Nanobody mutations against a DUF3572 domain-containing protein

Target, a DUF3572 domain-containing protein from Alphaproteobacteria (possibly a single domain): MNQELADITALQAVAYLLSDEKRISWLLGETGLSSDELRLSPDNPDILAGILDFLLAHEEILIDFCACNELDPNLLQQIRPFFPGAYQEFHTP

Starting nanobody, numbered sequentially along the chain: EVQLVESGGGLVQAGESLRLSCAASGSTSDIVDMGWYRQPPGKQREGVAAILSSGSTSYAESVKGRFAISKANAKNTVYLQMNSLRPEDTAVYYCKVLTQKALYWGQGTQVTVSS

Structure prediction before any mutation:
Amino acid sequence: MNQELADITALQAVAYLLSDEKRISWLLGETGLSSDELRLSPDNPDILAGILDFLLAHEEILIDFCACNELDPNLLQQIRPFFPGAYQEFHTP
Amino acid sequence: EVQLVESGGGLVQAGESLRLSCAASGSTSDIVDMGWYRQPPGKQREGVAAILSSGSTSYAESVKGRFAISKANAKNTVYLQMNSLRPEDTAVYYCKVLTQKALYWGQGTQVTVSS
Repeated sequence: MNQELADITALQAVAYLLSDEKRISWLLGETGLSSDELRLSPDNPDILAGILDFLLAHEEILIDFCACNELDPNLLQQIRPFFPGAYQEFHTP
Repeated sequence: EVQLVESGGGLVQAGESLRLSCAASGSTSDIVDMGWYRQPPGKQREGVAAILSSGSTSYAESVKGRFAISKANAKNTVYLQMNSLRPEDTAVYYCKVLTQKALYWGQGTQVTVSS
């Protein structure tokens, strides 16, 4: 697993979500992203991280996305660390 | 694989208009979103406008009311009409295409707006 494959997979997730207005509406409502941010900066690592977190939080959509793109459902968890905010910092003073 | 060809750039004076076009060829059957990025001199590349296959558009705040994106579906071509150009619009403009598989961009076309 490398950054290039992670970027490709995350962009496939963006395309999957942008292909259906119901998916777009749910994503924007839950994540607080603006439609403009998503569509104008789809390769922004912070945007991609939010997209992956949305899918990882919703198993039924995650499974459908993976089936549509012939991907292993475990792949998204494997690529998540390549994007910002992948670990929790519980050791703040 | 998708190939992108931009055209329509050039040198203009502030207040004038230009129209950019971008033709997509190759494996174009699964295009989801098309649009434009730009990279001003010495700055990071920024999104300008995008149009979904459904026809829904988005614009950066800095260009709203001045730029209009459109597409010709039968030709997989996207257009950017740029009106009331300002010196800060000077940049290399890149076409982008998002498919189900990947994001593609063109080689860029220079737009220079003199005061």

All structures and binding outcomes here come from computed predictions of the interface, not from measurements.

1. Q: What does Thr99Tyr do in the nanobody's CDR3? A: The mutant comes out far behind in the prediction, so the starting nanobody remains the parent sequence. Thr99 only grazes target Ala15, and with tyrosine the complex cannot be modelled reliably. There may be little room for a large ring here.

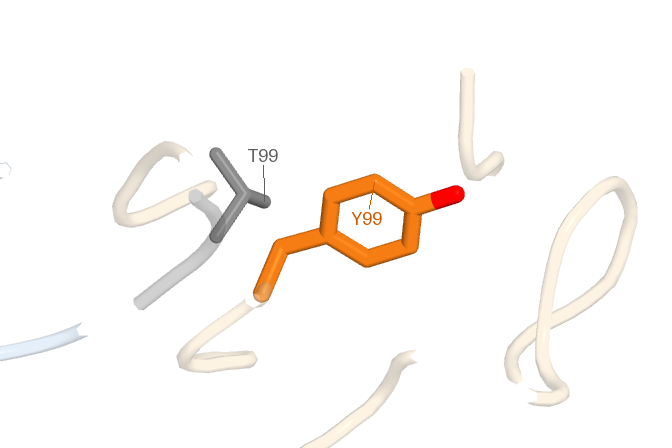
Thr99Tyr, with the old side chain gray and the new one orange; target residues, blue in close-ups, are too distant to appear. Each close-up shows one of several predicted models, with close polar atoms joined by dashes; the discussion ignores those that don't recur across predictions.

2. Q: How does Asp33Leu fare in CDR1? A: It is predicted to bind more tightly and becomes the parent sequence. Asp33 skims target Leu18 and Arg39, whereas leucine rests against Arg39, perhaps suiting the hydrocarbon part of that side chain. Binder Lys96 gains a hydrogen bond to the backbone of target Leu40, while binder Ser56 loses a backbone hydrogen bond with Arg39.

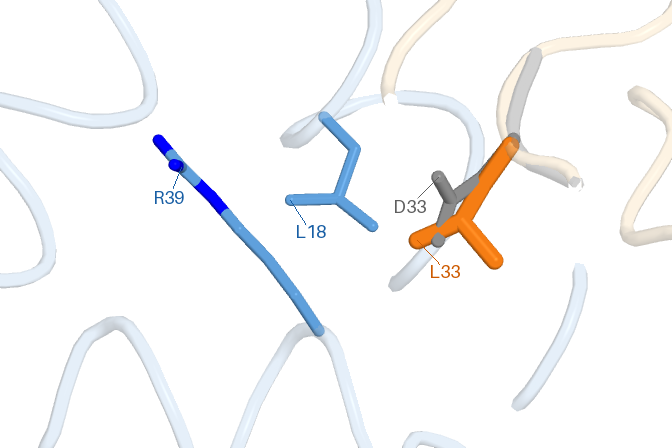
Asp33Leu beside target Leu18 and Arg39.

3. Q: What follows from Leu98Ile in CDR3? A: It is predicted to bind much more weakly and is dropped. Leucine lies against target Ala15, but isoleucine meets target Pro42 instead, and binder Lys96 loses its hydrogen bond to the backbone of target Arg39. The two side chains are equal in size, so the branch position probably matters.

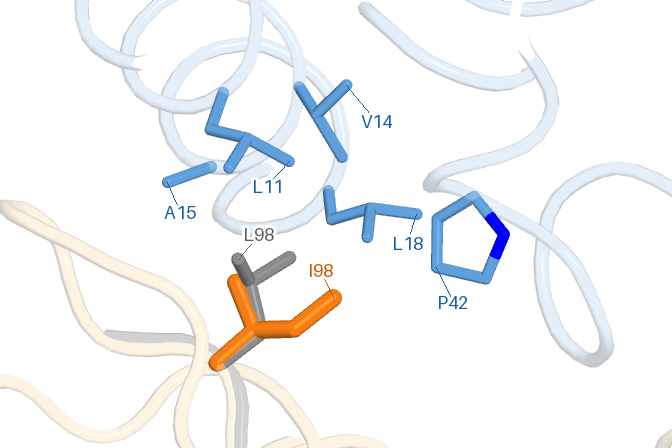
Leu98Ile with target Leu11, Val14, Ala15, Leu18 and Pro42.

4. Q: What about Ser58Met + Leu98Arg, in CDR2 and CDR3? A: The pair falls far behind in the prediction and is discarded. In the parent sequence, Ser58 hydrogen-bonds to target Asp36 and Leu98 covers target Ala15. The mutant has no dependable modelled placement. Crowding at 58 or a charge on a nonpolar patch at 98 could be responsible.

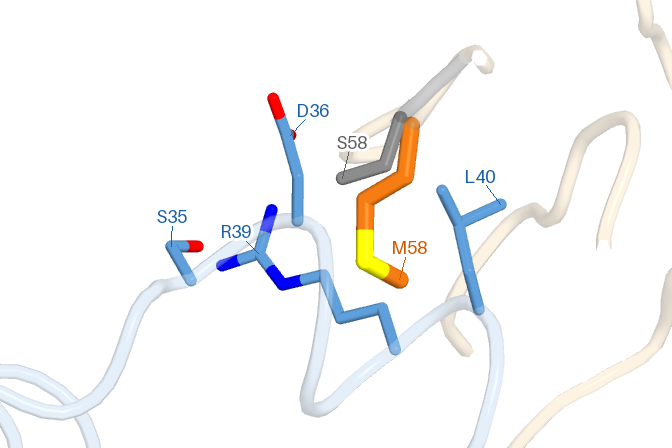
Ser58Met laid onto the earlier design's pose, with target Ser35, Asp36, Arg39 and Leu40.

5. Q: How does Leu33Val + Ser58Ala, in CDR1 and CDR2, compare? A: It comes out about level in the prediction, and the parent sequence stays. Valine contacts target Leu18 in place of Arg39. Alanine gives up the hydrogen bond to target Asp36 but still sits against Arg39 and Leu40. New contacts, including a salt bridge from binder Lys96 to target Asp43, may offset the losses.

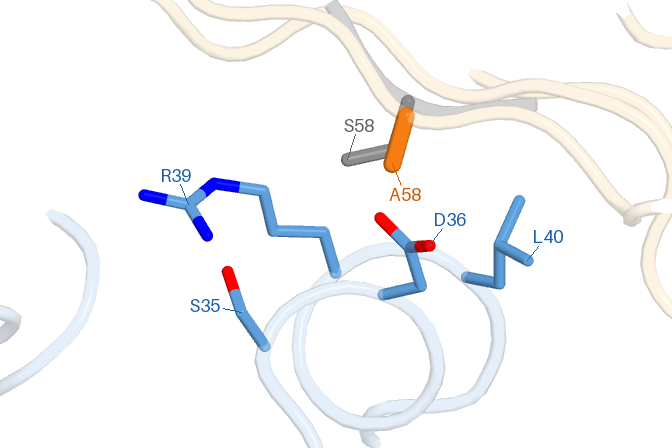
Ser58Ala near target Ser35, Asp36, Arg39 and Leu40.

6. Q: What happens with Leu52Glu + Gln100Arg, in CDR2 and CDR3? A: The mutant comes out ahead in the prediction, and both mutations are carried forward. Glu52 leaves target Leu18 but keeps leucine's contact with Arg39 and adds a salt bridge to it. Gln100's hydrogen bond to target Ser19 gives way to glancing contacts. The new charge pair plausibly explains the gain, though this mutant does not separate the two mutations.

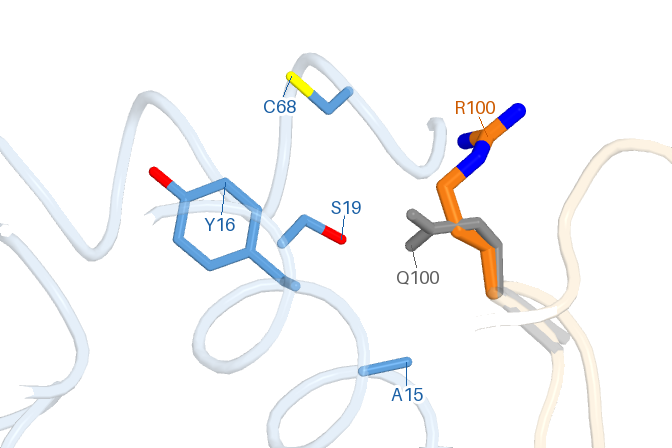
Gln100Arg with target Ala15, Tyr16, Ser19 and Cys68.

7. Q: What is the effect of Ser56Asp in CDR2? A: Predicted binding is about the same, so serine stays. A faint contact with target Arg39 becomes a salt bridge, while binder Leu98 loses touch with target Val14. With binder Glu52 already paired to that arginine, a second acid may add little.

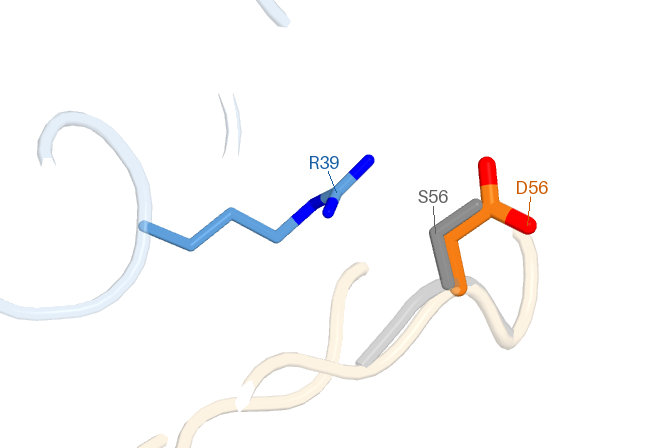
Ser56Asp beside target Arg39.

8. Q: How does Thr57Ser + Leu98Met fare, in CDR2 and CDR3? A: It is predicted to bind more weakly and is not kept. Position 57 hardly reaches the target with either residue. Met98 retains target Val14 and Ala15 but trades Leu11 for Pro42, and binder Lys101 loses its backbone hydrogen bond with target Gln12. Methionine's shape may fit less well, but its effect is not isolated.

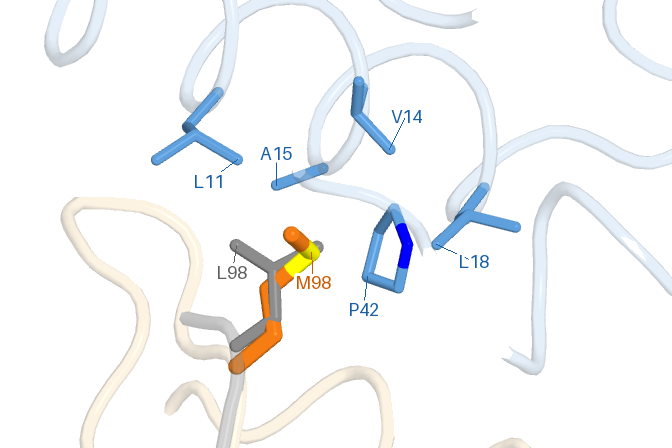
Leu98Met among target Leu11, Val14, Ala15, Leu18 and Pro42.

9. Q: What does Glu52Arg do in CDR2? A: It comes out far behind in the prediction, so glutamate stays. Arginine forms a salt bridge with target Glu21 and a hydrogen bond to the backbone of target Leu18. However, it puts a positive charge beside target Arg39, and turning that attraction into repulsion probably outweighs both gains.

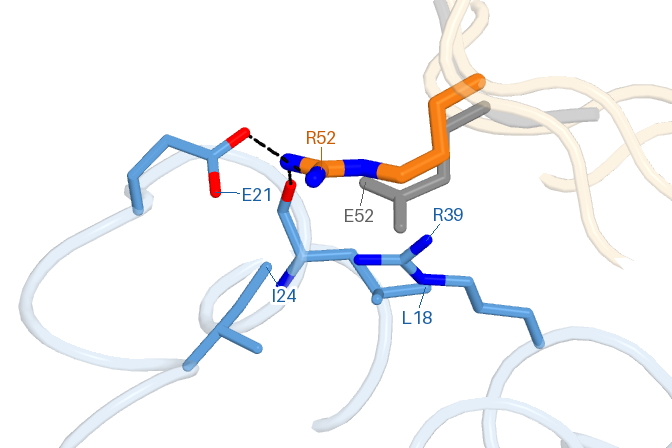
Glu52Arg with target Leu18, Glu21, Ile24 and Arg39.

10. Q: What about Glu52Tyr + Tyr59Met, both in CDR2? A: This mutant is predicted to bind far more weakly and is set aside. Tyr52 leans on target Leu18, and the salt bridge to target Arg39 is gone. Position 59 makes only marginal contact before and after. Losing the charge pair is a likely cause, along with lost packing at binder Val32, Leu33 and Ala50.

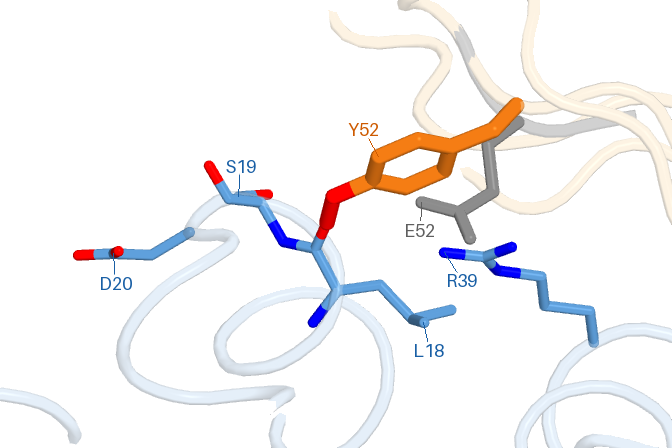
Glu52Tyr near target Leu18, Ser19, Asp20 and Arg39.

11. Q: How does Leu98Ile in CDR3 fare in the present parent sequence? A: Again it lands far behind in the prediction and is dropped. Leucine now spans target Leu11, Val14 and Ala15 on a helix, whereas isoleucine meets target Ala15 and Pro42. The repeat suggests that branching next to the backbone suits this patch poorly.

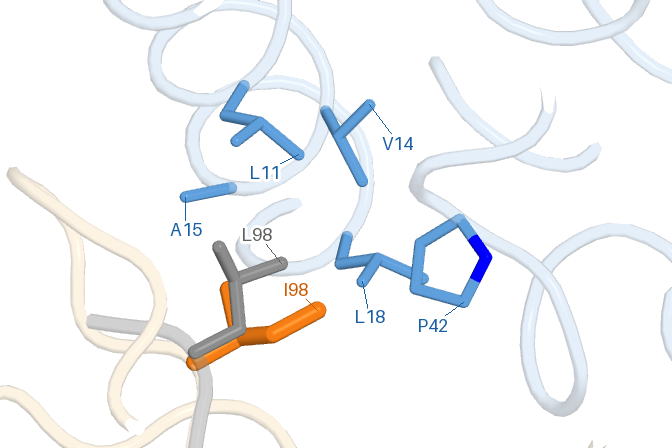
Leu98Ile beside target Leu11, Val14, Ala15, Leu18 and Pro42.

12. Q: What follows from Glu52Leu + Arg100Gly, in CDR2 and CDR3? A: The pair is predicted to bind more weakly, leaving the parent sequence in place. Leu52 regains target Leu18 but cannot form a salt bridge with target Arg39. Position 100 only brushes the target either way. The missing charge pair may explain the result, although glycine's flexibility could contribute.

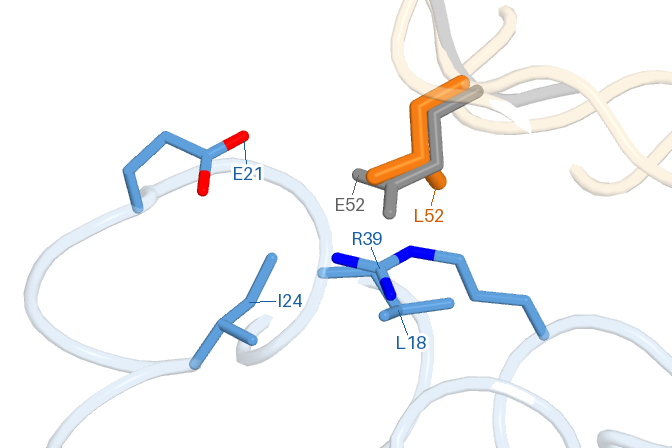
Glu52Leu with target Leu18, Glu21, Ile24 and Arg39.

13. Q: What happens with Ala50Arg + Ser58His in CDR2? A: The mutant comes out far behind in the prediction and is discarded. Ala50 and Ser58 both nestle against target Arg39 and Leu40, but no trustworthy complex emerges with their replacements. Extra bulk, or a positive charge near Arg39, may be the obstacle.

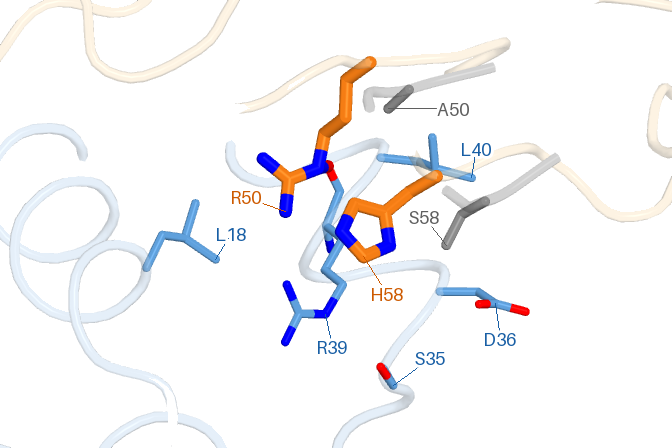
Ala50Arg + Ser58His with target Leu18, Ser35, Asp36, Arg39 and Leu40.

14. Q: How does Ala50Tyr + Ser58Val compare, at the same CDR2 positions? A: It is predicted to bind much more weakly, and neither mutation is kept. Both residues still contact target Arg39 and Leu40, but valine lacks serine's hydrogen bonds to target Asp36 and Arg39. Binder Val32, Leu33 and Leu98 also lose some packing, suggesting that the added bulk shifts the interface.

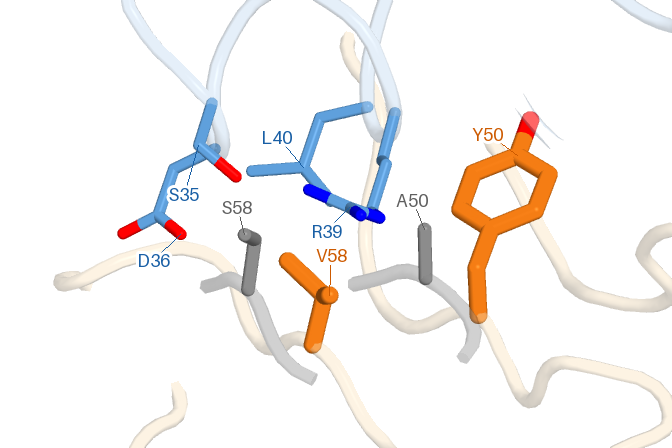
Ala50Tyr + Ser58Val near target Ser35, Asp36, Arg39 and Leu40.

15. Q: What is the effect of Lys96Val + Ala102Asn in CDR3? A: The mutant is predicted to bind more tightly and becomes the parent sequence. By now Lys96 has no stable contact with the target, and valine makes none either. Asn102, unlike alanine, just reaches target Ile8 and Leu11. These contacts do not explain the gain, and neither mutation can be credited alone.

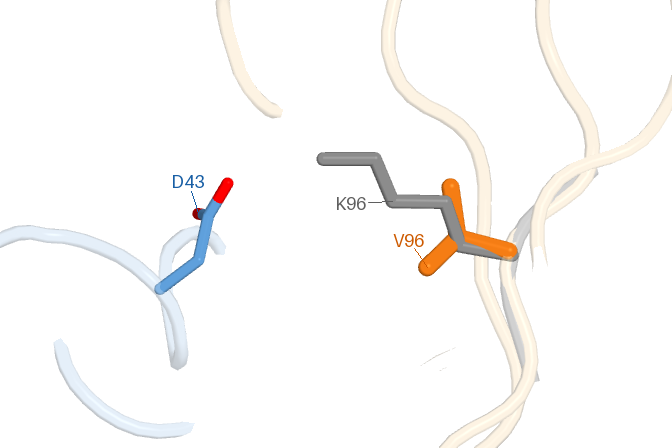
Lys96Val with target Asp43.

16. Q: What does Ser56Asp in CDR2 do in this parent sequence? A: It again comes out roughly even in the prediction and is not adopted. Aspartate forms a salt bridge with target Arg39, which serine only grazes. The cost of stripping water from the charges may cancel their attraction.

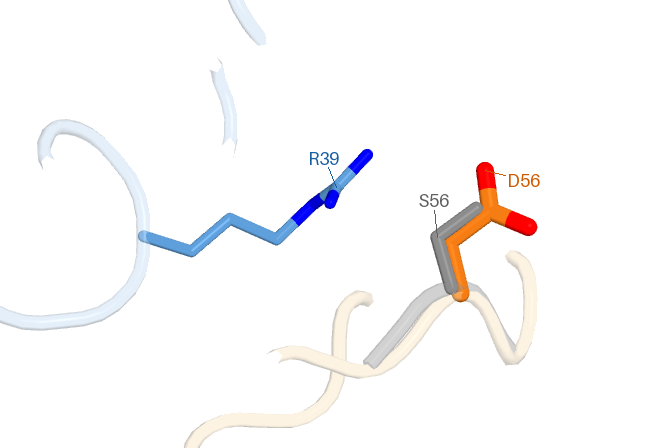
Ser56Asp next to target Arg39.

17. Q: What about Arg100Ser in CDR3? A: Predicted binding is essentially unchanged, and arginine stays. Both residues merely skim target Gln12, Ala15 and Asn69. Arginine's charge and length therefore seem dispensable, which points to Glu52 as the likelier source of the gain in mutant 6.

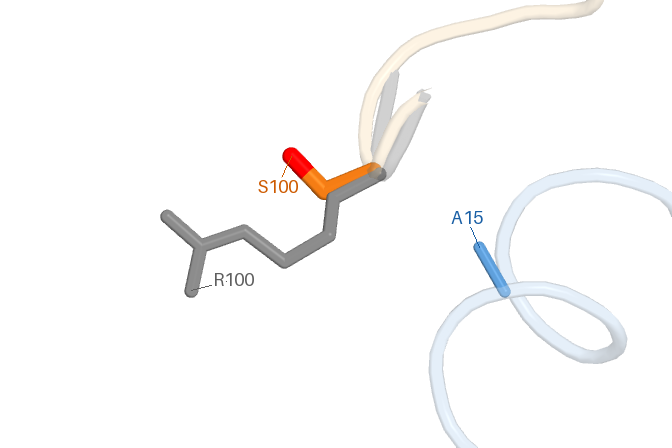
Arg100Ser beside target Ala15.

18. Q: How does Thr99Ile fare in CDR3? A: It falls far behind in the prediction and is dropped. Both residues scarcely contact target Ala15, so the effect seems indirect. Binder Val32 gains target Leu18, but binder Leu33, Ala50 and Leu98 lose target Leu18, Leu40 and Leu11, respectively. Given the tyrosine result, small, polar threonine may help maintain the loop's shape.

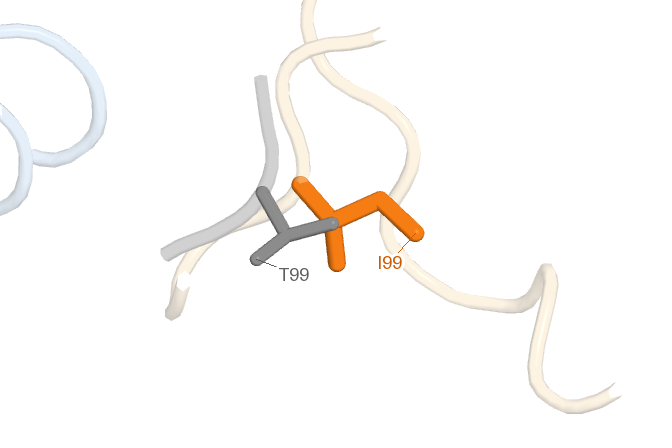
Thr99Ile, with no target residue near enough to be drawn.

The best design overall carries Asp33Leu + Leu52Glu + Lys96Val + Gln100Arg + Ala102Asn. It is predicted to bind far more tightly than the starting nanobody, with a confidently modelled interface.

Final sequence: EVQLVESGGGLVQAGESLRLSCAASGSTSDIVLMGWYRQPPGKQREGVAAIESSGSTSYAESVKGRFAISKANAKNTVYLQMNSLRPEDTAVYYCVVLTRKNLYWGQGTQVTVSS

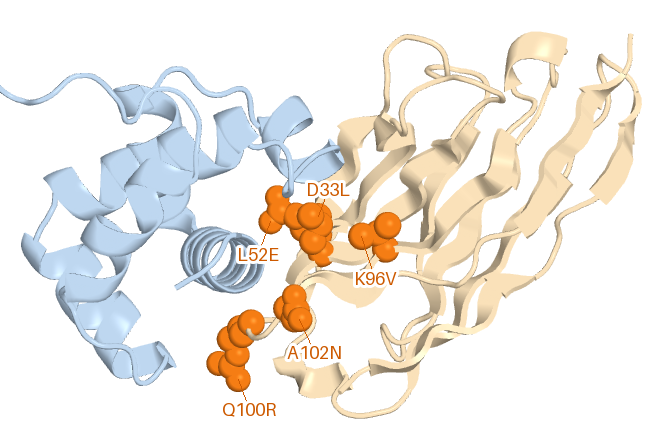
The final complex, with the target pale blue, the binder pale orange and side chains that differ from the start as orange spheres.

The predictions favor a binder that surrounds target Arg39. That means an acid at binder position 52, a nonpolar side chain at 33, and small residues at 50 and 58. Binder Ser58 hydrogen-bonds to target Asp36 and Arg39, though alanine is tolerated alongside Leu33Val.

Against the nonpolar patch of target Leu11, Val14 and Ala15, they favor leucine at binder position 98, with threonine beside it at 99. Binder Val96 and Asn102 are favored as a pair, while position 100 accepts arginine or serine. Binder Tyr37, against target Leu40, Pro42 and Asp43, completes the modelled interface with binder Val32, Lys101 and Leu103, but substitutions at these positions are untested.

The predictions argue against a positive charge at 52, enlarging 50 and 58 together, a bulkier residue at 99, and even the conservative swap to isoleucine at 98. An extra salt bridge from position 56 brings no predicted advantage.